An arginine stood out at this site, a long, positively charged side chain right beside a glutamate in the N-terminal loop of the target, a dynein light chain from Alveolata.

Target sequence: MTERNVTWVVCEMDQDMKNDVEQQVNRAIDQKETEKEISEYIKSFFDKKYSPNWHCVVGKHFASYVTYTSKHYIFFYIGQMAILLYKL

The binder was a 116-residue nanobody, starting from: QVQLVESGGGLVRTGGSLRLSCAASGSGFRLFSAKWYRQAPGLQREWIATIKNSRMQFYASSVEGRFTGSRENEETVYLYLNNLEPEDTAVYYCEVKDKATRQSYWGQGTQVTVSS

Computed backbone of the complex, before any changes:
């Protein structure tokens, strides 16, 4: 991605999944107009490739406390946009 | 057919400001996003900003806090360059993407020169 300000905050994910996260967030930003559309794009990819039930939250300012399957959780920034992705 | 014109470059002293303009026109063109790049002599082209709308803007760390983009309308984007430094000297390029086709278009560039 030419838009390079990714800051990984918490990554409980194997490297292949993390690579997919980086690729899919870049594709979502390139193709979608809203934070909701970006969250739908990312969640849909992970449901298809890694089985349901994934959840994705995109926004500029939020806190979270969620239950998730071990090794299926990531929270990061791209620019000032925060993204939470996890699997139940 | 879409035509893209960048403008607003020039010579400015360190600490100065410029406003770059990126104006696209063509039958049916509506702006999806604009990206700004720059290329200093002898270096590779560097992405510096992406402007999608008022809520979704991204900046390279080298310019964040100093450069601010805005959409004027469906055809025109500005990039405000503030607190300029000599290392900001480069040709600045705008790439726009059409909302309907998602096709990208590039301008010819506008020179920014920052003197001591």
């Amino acid at each position: 991605m030419t838009e390079r300000n990714v800051t990984w905050v918490v990554c409980e994910m194997d490297q292949d999944m993390k690579n997919d996260v980086e690729q899919q967030v870049n594709r979502a930003i390139d193709q979608k107009e809203t934070e909701k559309e970006i969250s739908e794009y990312i969640k849909s990819f992970f449901d298809k490739k890694y089985s349901p039930n994934w959840h994705c939250v995109v926004g500029k300012h939020f806190a979270s406390y969620v239950t998730y399957t071990s090794k299926h959780y990531i929270f990061f920034y791209i620019g000032q946009m925060a993204i939470l992705l996890y699997k139940l | 057919q879409v035509q893209l014109v960048e403008s607003g470059g020039g010579l400015v002293r360190t600490g100065g400001s410029l406003r770059l303009s990126c104006a696209a026109s063509g039958s049916g063109f509506r702006l999806f996003s604009a990206k700004w790049y720059r290329q200093a002599p002898g270096l590779q082209r560097e992405w510096i900003a992406t402007i999608k709308n008022s809520r979704m803007q991204f900046y390279a760390s080298s310019v964040e806090g100093r450069f601010t983009g805005s959409r004027e309308n469906e055809e025109t984007v500005y990039l405000y360059l503030n607190n300029l430094e000599p290392e900001d000297t480069a040709v600045y390029y705008c790439e726009v993407k059409d909302k309907a086709t998602r096709q990208s278009y590039w301008g010819q560039g506008t020179q920014v020169t920052v003197s001591s």

All structures and outcomes here were computed, and none was measured. Numbering runs sequentially along each chain, with no antibody scheme. Swaps were always in the binder, and each step was compared with the parent sequence, the best design up to then.

## Step 1: positions 50 and 102

The swaps were T to S at position 50 (CDR2) and R to N at position 102 (CDR3). The starting binder had no reliable placement on the target, so neither old residue had known partners. Predicted binding afterwards was weaker. The variant had no reliable placement either, leaving no contacts to explain why.

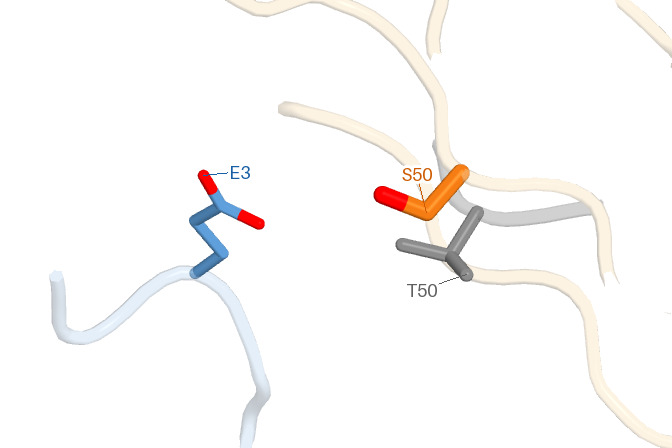
T to S at position 50 near target E3, with old side chains in gray, new ones in orange and target residues in blue. Here and below, any dashes link polar atoms that lie close in one sampled model; only those that persist from model to model count as bonds in the text.

## Step 2: position 59

Next came Y to K at position 59 (CDR2), whose partners were also unknown. In the model, this appeared to impair binding. Trading a ring for a flexible cation left the pose unresolved.

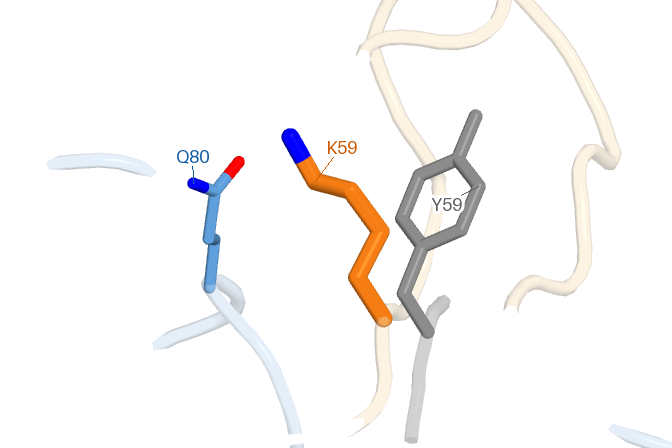
Y to K at position 59, with target Q80.

## Step 3: position 32

With F to P at position 32 (CDR1), another residue without assigned contacts, the predicted interaction was weaker than the parent's. Proline may have restricted the loop, but there was no trustworthy complex to check.

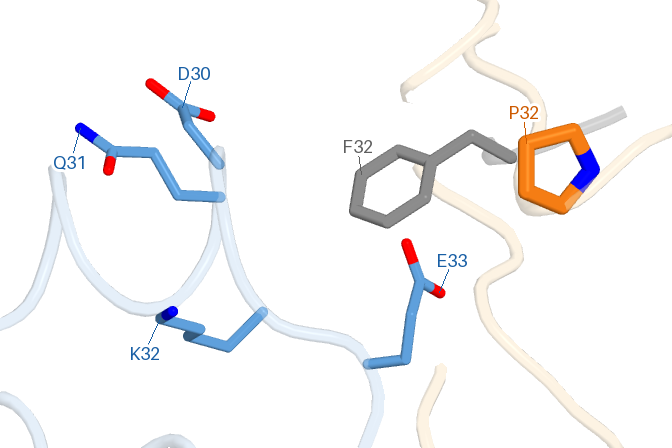
F to P at position 32, with target D30, Q31, K32 and E33.

## Step 4: positions 54 and 99

This step paired S to P at position 54 (CDR2) with K to R at position 99 (CDR3), neither with known partners. The binder was expected to attach about as firmly as before. Its placement stayed uncertain, and the parent was kept.

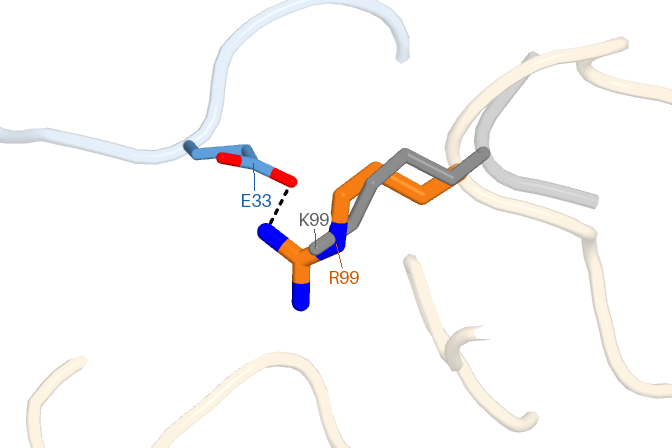
K to R at position 99, with target E33.

## Step 5: positions 35, 50 and 52

Three swaps came together, again without starting contacts: K to R at position 35 (CDR1), T to S at position 50 and K to F at position 52 (CDR2). The result was a loss in computed affinity, with no settled pose to account for it.

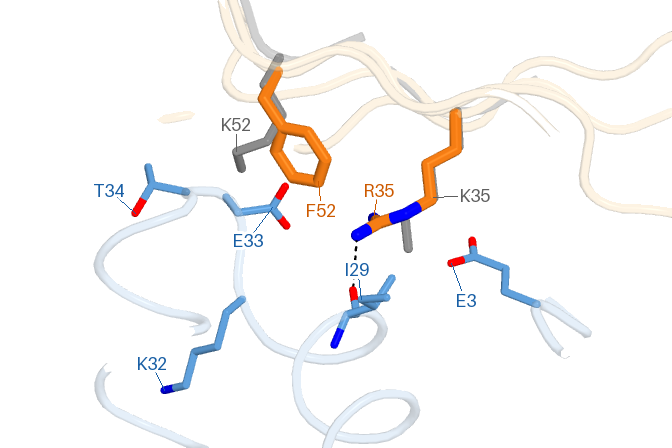
K to R at position 35 and K to F at position 52, with the old binder laid onto the new pose near target E3, I29, K32, E33 and T34.

## Step 6: positions 32, 59 and 102

Here F to S at position 32, Y to T at position 59 and R to N at position 102 replaced large side chains of unknown role with small polar ones. The set was predicted to destabilize binding. No dependable interface emerged.

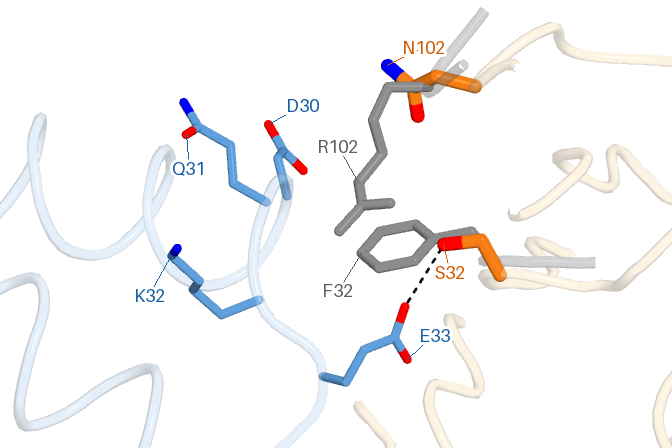
F to S at position 32 and R to N at position 102, with target D30, Q31, K32 and E33.

## Step 7: positions 52 and 59

The swaps were K to S at position 52 and Y to F at position 59, both still lacking defined partners. Modelled binding was weaker and the pose remained uncertain, so the starting sequence stayed the parent.

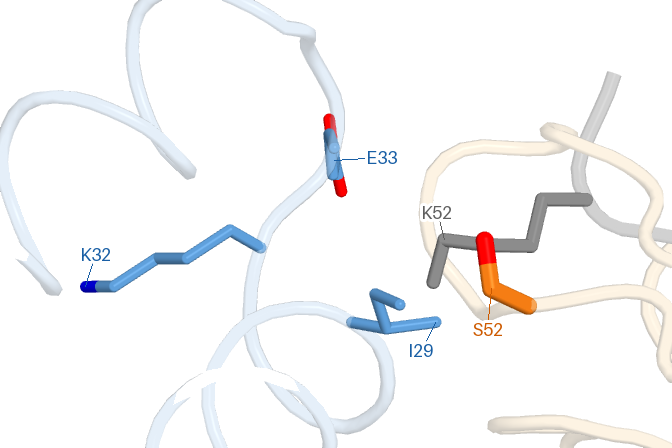
K to S at position 52, with target I29, K32 and E33.

## Step 8: positions 32 and 50

F to L at position 32 was combined with T to H at position 50, where neither old residue had established contacts. The pair appeared to enhance predicted binding greatly and was carried forward.

The binder now had a credible pose. Its L32 lay against target E33, while its H50 hydrogen-bonded to target R4 and rested on I29. Histidine can offer both a hydrogen-bond acceptor and a flat face, which plausibly suited this mixed patch, but neither swap was tested alone.

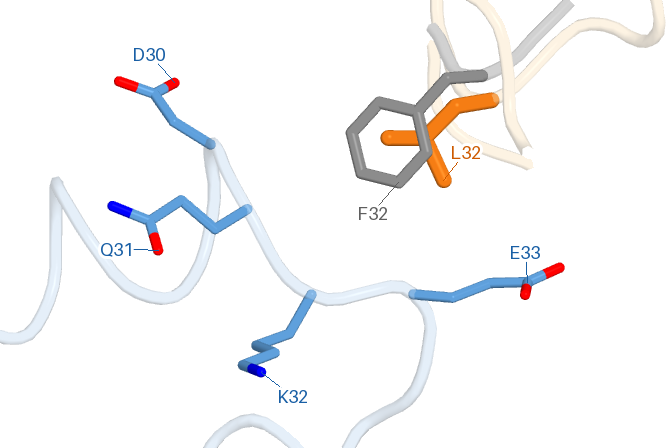
F to L at position 32, with target D30, Q31, K32 and E33.

## Step 9: position 56

The swap was M to Y at position 56 (CDR2), where methionine had touched target T34, I38 and M81. The computed interaction was stronger than the parent's, and the tyrosine was kept.

Y56 hydrogen-bonded to target E35 and packed against E35, K60 and M81. It probably fitted because its ring could cover nonpolar atoms while its hydroxyl met the acid. Binder K52, R55 and E64 also gained contacts with target E33, K60 and N5, respectively.

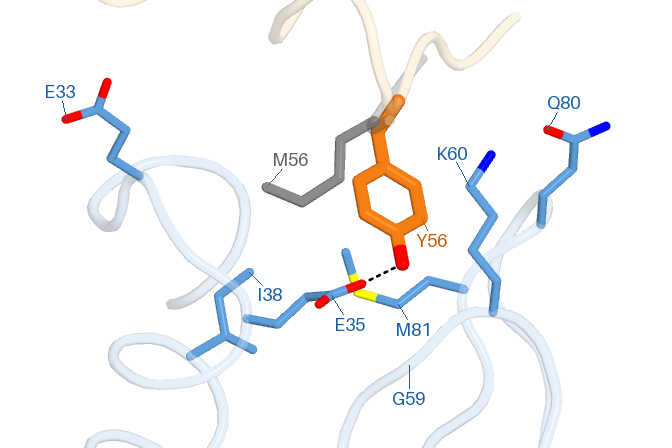
M to Y at position 56, with target E35, I38, K60 and M81 among the residues drawn.

## Step 10: positions 53, 59 and 103

This step made N to D at position 53 (CDR2), Y to F at position 59 and Q to E at position 103 (CDR3). N53 had grazed target E33, Y59 had grazed target N5, and Q103 had no lasting partner. The binder was predicted to hold more firmly, so all three stayed.

Neither new acid made a steady contact, and F59 still only brushed N5. Binder Y56 added packing on target Q80, while binder K52 and R55 lost theirs on E33 and K60. These contacts did not clearly explain the gain.

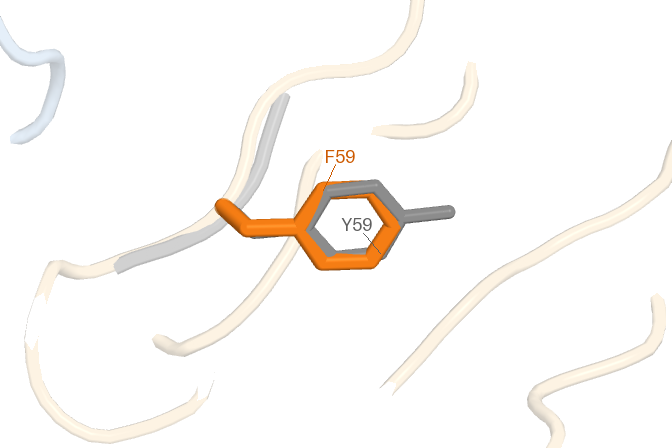
Y to F at position 59, with no target residue close enough to draw.

## Step 11: positions 32, 56 and 102

The swaps were L to F at position 32, Y to G at position 56 and R to G at position 102. L32 had touched target E33, Y56 had engaged E35, K60, Q80 and M81, and R102 had hydrogen-bonded to the Q31 backbone. Computed affinity fell sharply.

The pose became unreliable. Removing the tyrosine's broad contact was a likely contributor, though the three effects could not be separated.

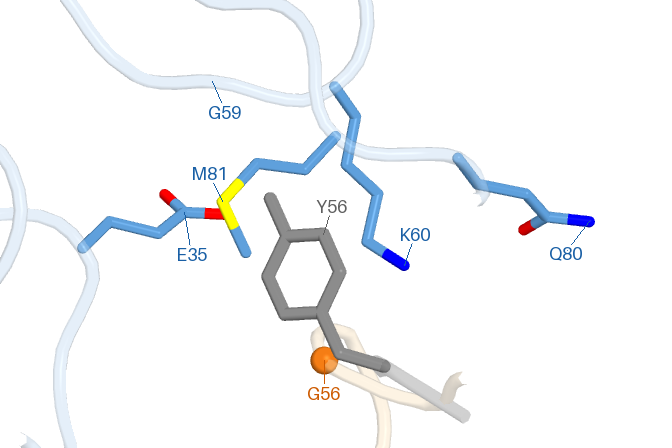
Y to G at position 56, with target E35, G59, K60, Q80 and M81.

## Step 12: positions 56 and 58

Y to Q at position 56 came with F to Y at position 58 (CDR2). Y56 had sat by target E35 and M81, and F58 against R4, I29, I78 and G79. The prediction was strongly destabilizing for binding.

Again the binder had no clear placement. Glutamine may have been a poor substitute for a ring, or the added hydroxyl may have been unwelcome beside the target's isoleucines.

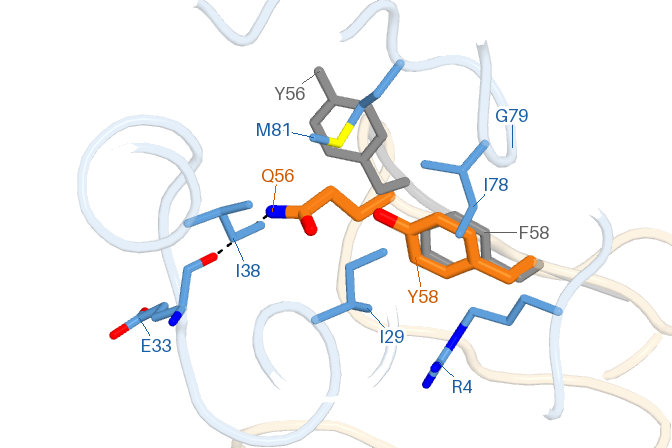
Y to Q at position 56 and F to Y at position 58, with target R4, I29, I38, I78 and M81 among those shown.

## Step 13: positions 35, 57 and 58

The swaps were K to R at position 35, Q to Y at position 57 (CDR2) and F to W at position 58. K35 had formed a salt bridge with target D30 while lying near the like-charged R4. Q57 had skimmed target Q80, and F58 had covered the I29 and I78 patch. Predicted binding was weaker.

R35 and W58 hydrogen-bonded to the backbones of target D30 and I78, W58 reached M81, and Y57 made a backbone hydrogen bond with Q80. Binder S33 and K52 gained bonds to target E33. However, the D30 salt bridge disappeared, and framework W47 and S61 lost contacts with target E3, R4 and N5. The bulkier side chains may have shifted the binder off that loop.

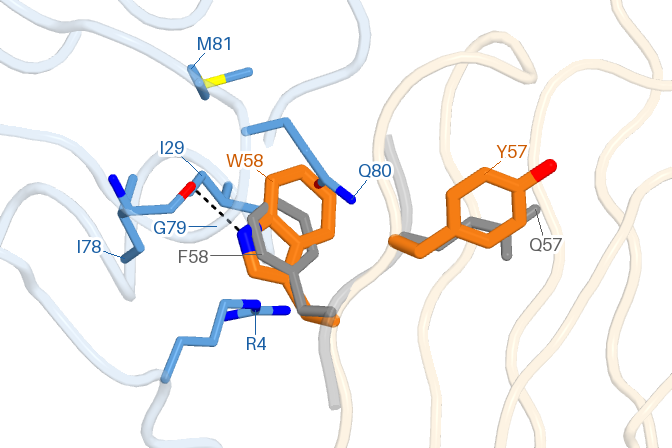
Q to Y at position 57 and F to W at position 58, with target R4, I29, I78, G79, Q80 and M81.

## Step 14: positions 32 and 56

L to F at position 32 and Y to G at position 56 replaced the residues touching target E33 and the E35 and M81 patch. In the model, this severely impaired binding and left no credible pose. The collapse in step 11 therefore had not required the swap at position 102.

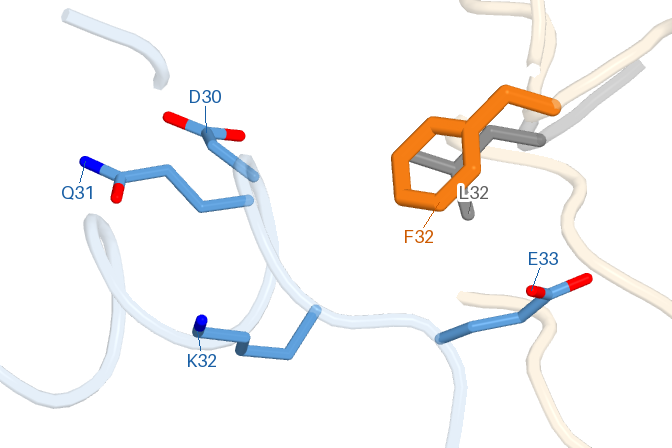
L to F at position 32, with target D30, Q31, K32 and E33.

## Step 15: positions 50 and 56

H to V at position 50 was paired with Y to M at position 56, whose old residues had hydrogen-bonded to target R4 and E35, respectively. The computed interaction was far weaker than the parent's.

The placement became uncertain. Methionine had supported a pose in step 8, which cast suspicion on valine, a side chain unable to hydrogen-bond to R4.

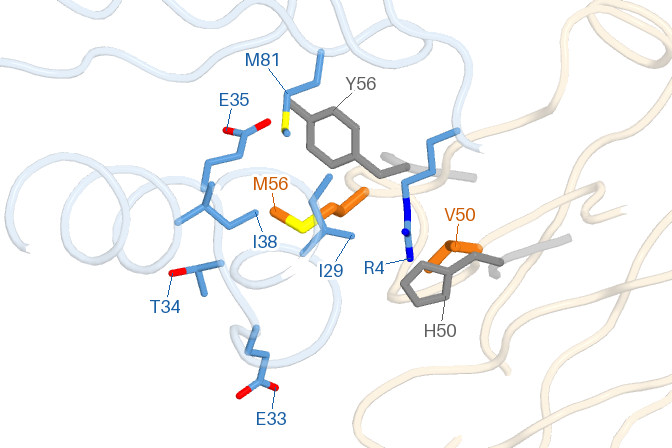
H to V at position 50 and Y to M at position 56, with target R4, I29, E35, I38 and M81 among those shown.

## Step 16: positions 28, 50 and 59

The swaps were G to N at position 28 (CDR1), H to T at position 50 and F to Y at position 59. G28 had no steady partner, H50 had engaged target R4 and I29, and F59 had brushed N5. The binder was expected to attach much less firmly.

N28 found no partner and Y59 still brushed N5. T50 kept a hydrogen bond to R4 but missed I29, and binder S61 lost its bond to N5. A hydrogen bond to R4 was apparently not enough, though the contacts only partly explained so large a drop.

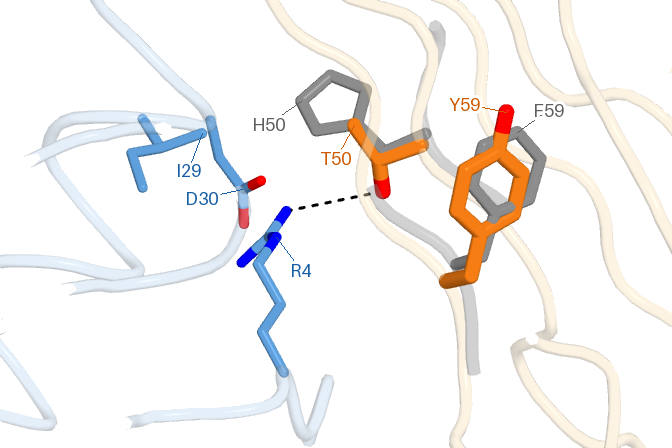
H to T at position 50 and F to Y at position 59, with target R4, I29 and D30.

## Step 17: positions 35 and 102

K to Y at position 35 came with R to L at position 102. K35 had paired with target D30 close to R4, and R102 had bonded to the Q31 backbone. The result was a gain in predicted affinity, and both swaps were kept.

Y35 hydrogen-bonded to D30, and L102 packed against Q31. Binder L32 also reached Q31, and binder K52 and R55 regained their packing on E33 and K60, although H50 lost touch with I29. Tyrosine may have helped by satisfying D30 without putting a positive charge beside R4, but its share was not isolated.

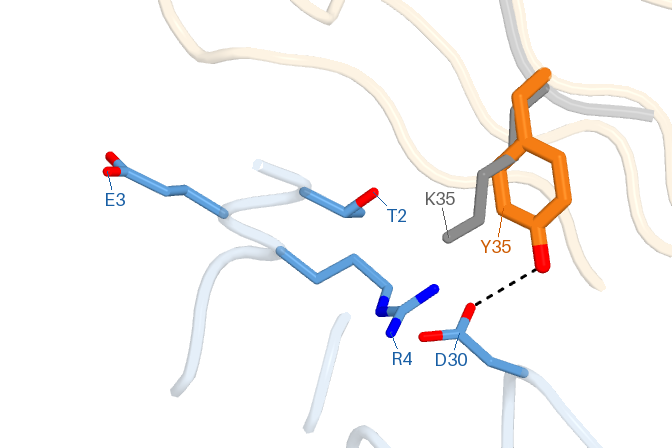
K to Y at position 35, with target T2, E3, R4 and D30.

## What this target wanted

The best design came from step 17, combining the swaps of steps 8, 9, 10 and 17. It had a confidently modelled interface and far better predicted binding than the start.

Final sequence: QVQLVESGGGLVRTGGSLRLSCAASGSGFRLLSAYWYRQAPGLQREWIAHIKDSRYQFFASSVEGRFTGSRENEETVYLYLNNLEPEDTAVYYCEVKDKATLESYWGQGTQVTVSS

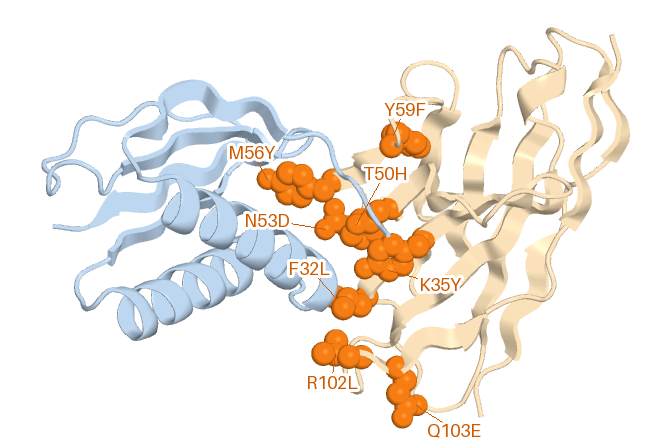
The whole final complex, with the target in pale blue, the binder in pale orange and side chains that differ from the start as orange spheres.

The predictions favored CDR2 as the core of the interface: histidine at 50 to meet target R4, phenylalanine at 58 over I29 and I78, and tyrosine at 56 to pack on M81 and bond to E35. Only that tyrosine's benefit was shown by a single swap. Around this core, they favored leucines at 32 and 102 against target Q31, and a neutral hydrogen-bond donor at 35 for D30.

Unchanged binder residues supplied the rest. K99 and R55 formed salt bridges with target E33 and E35, K52 and K97 bonded to the target backbone, and framework W47, S61 and E64 held the N-terminal loop.

The predictions disfavored variants that removed the ring at 50 or 56, restored phenylalanine at 32, enlarged 58 or put arginine at 35, though each of those changes was tested alongside others.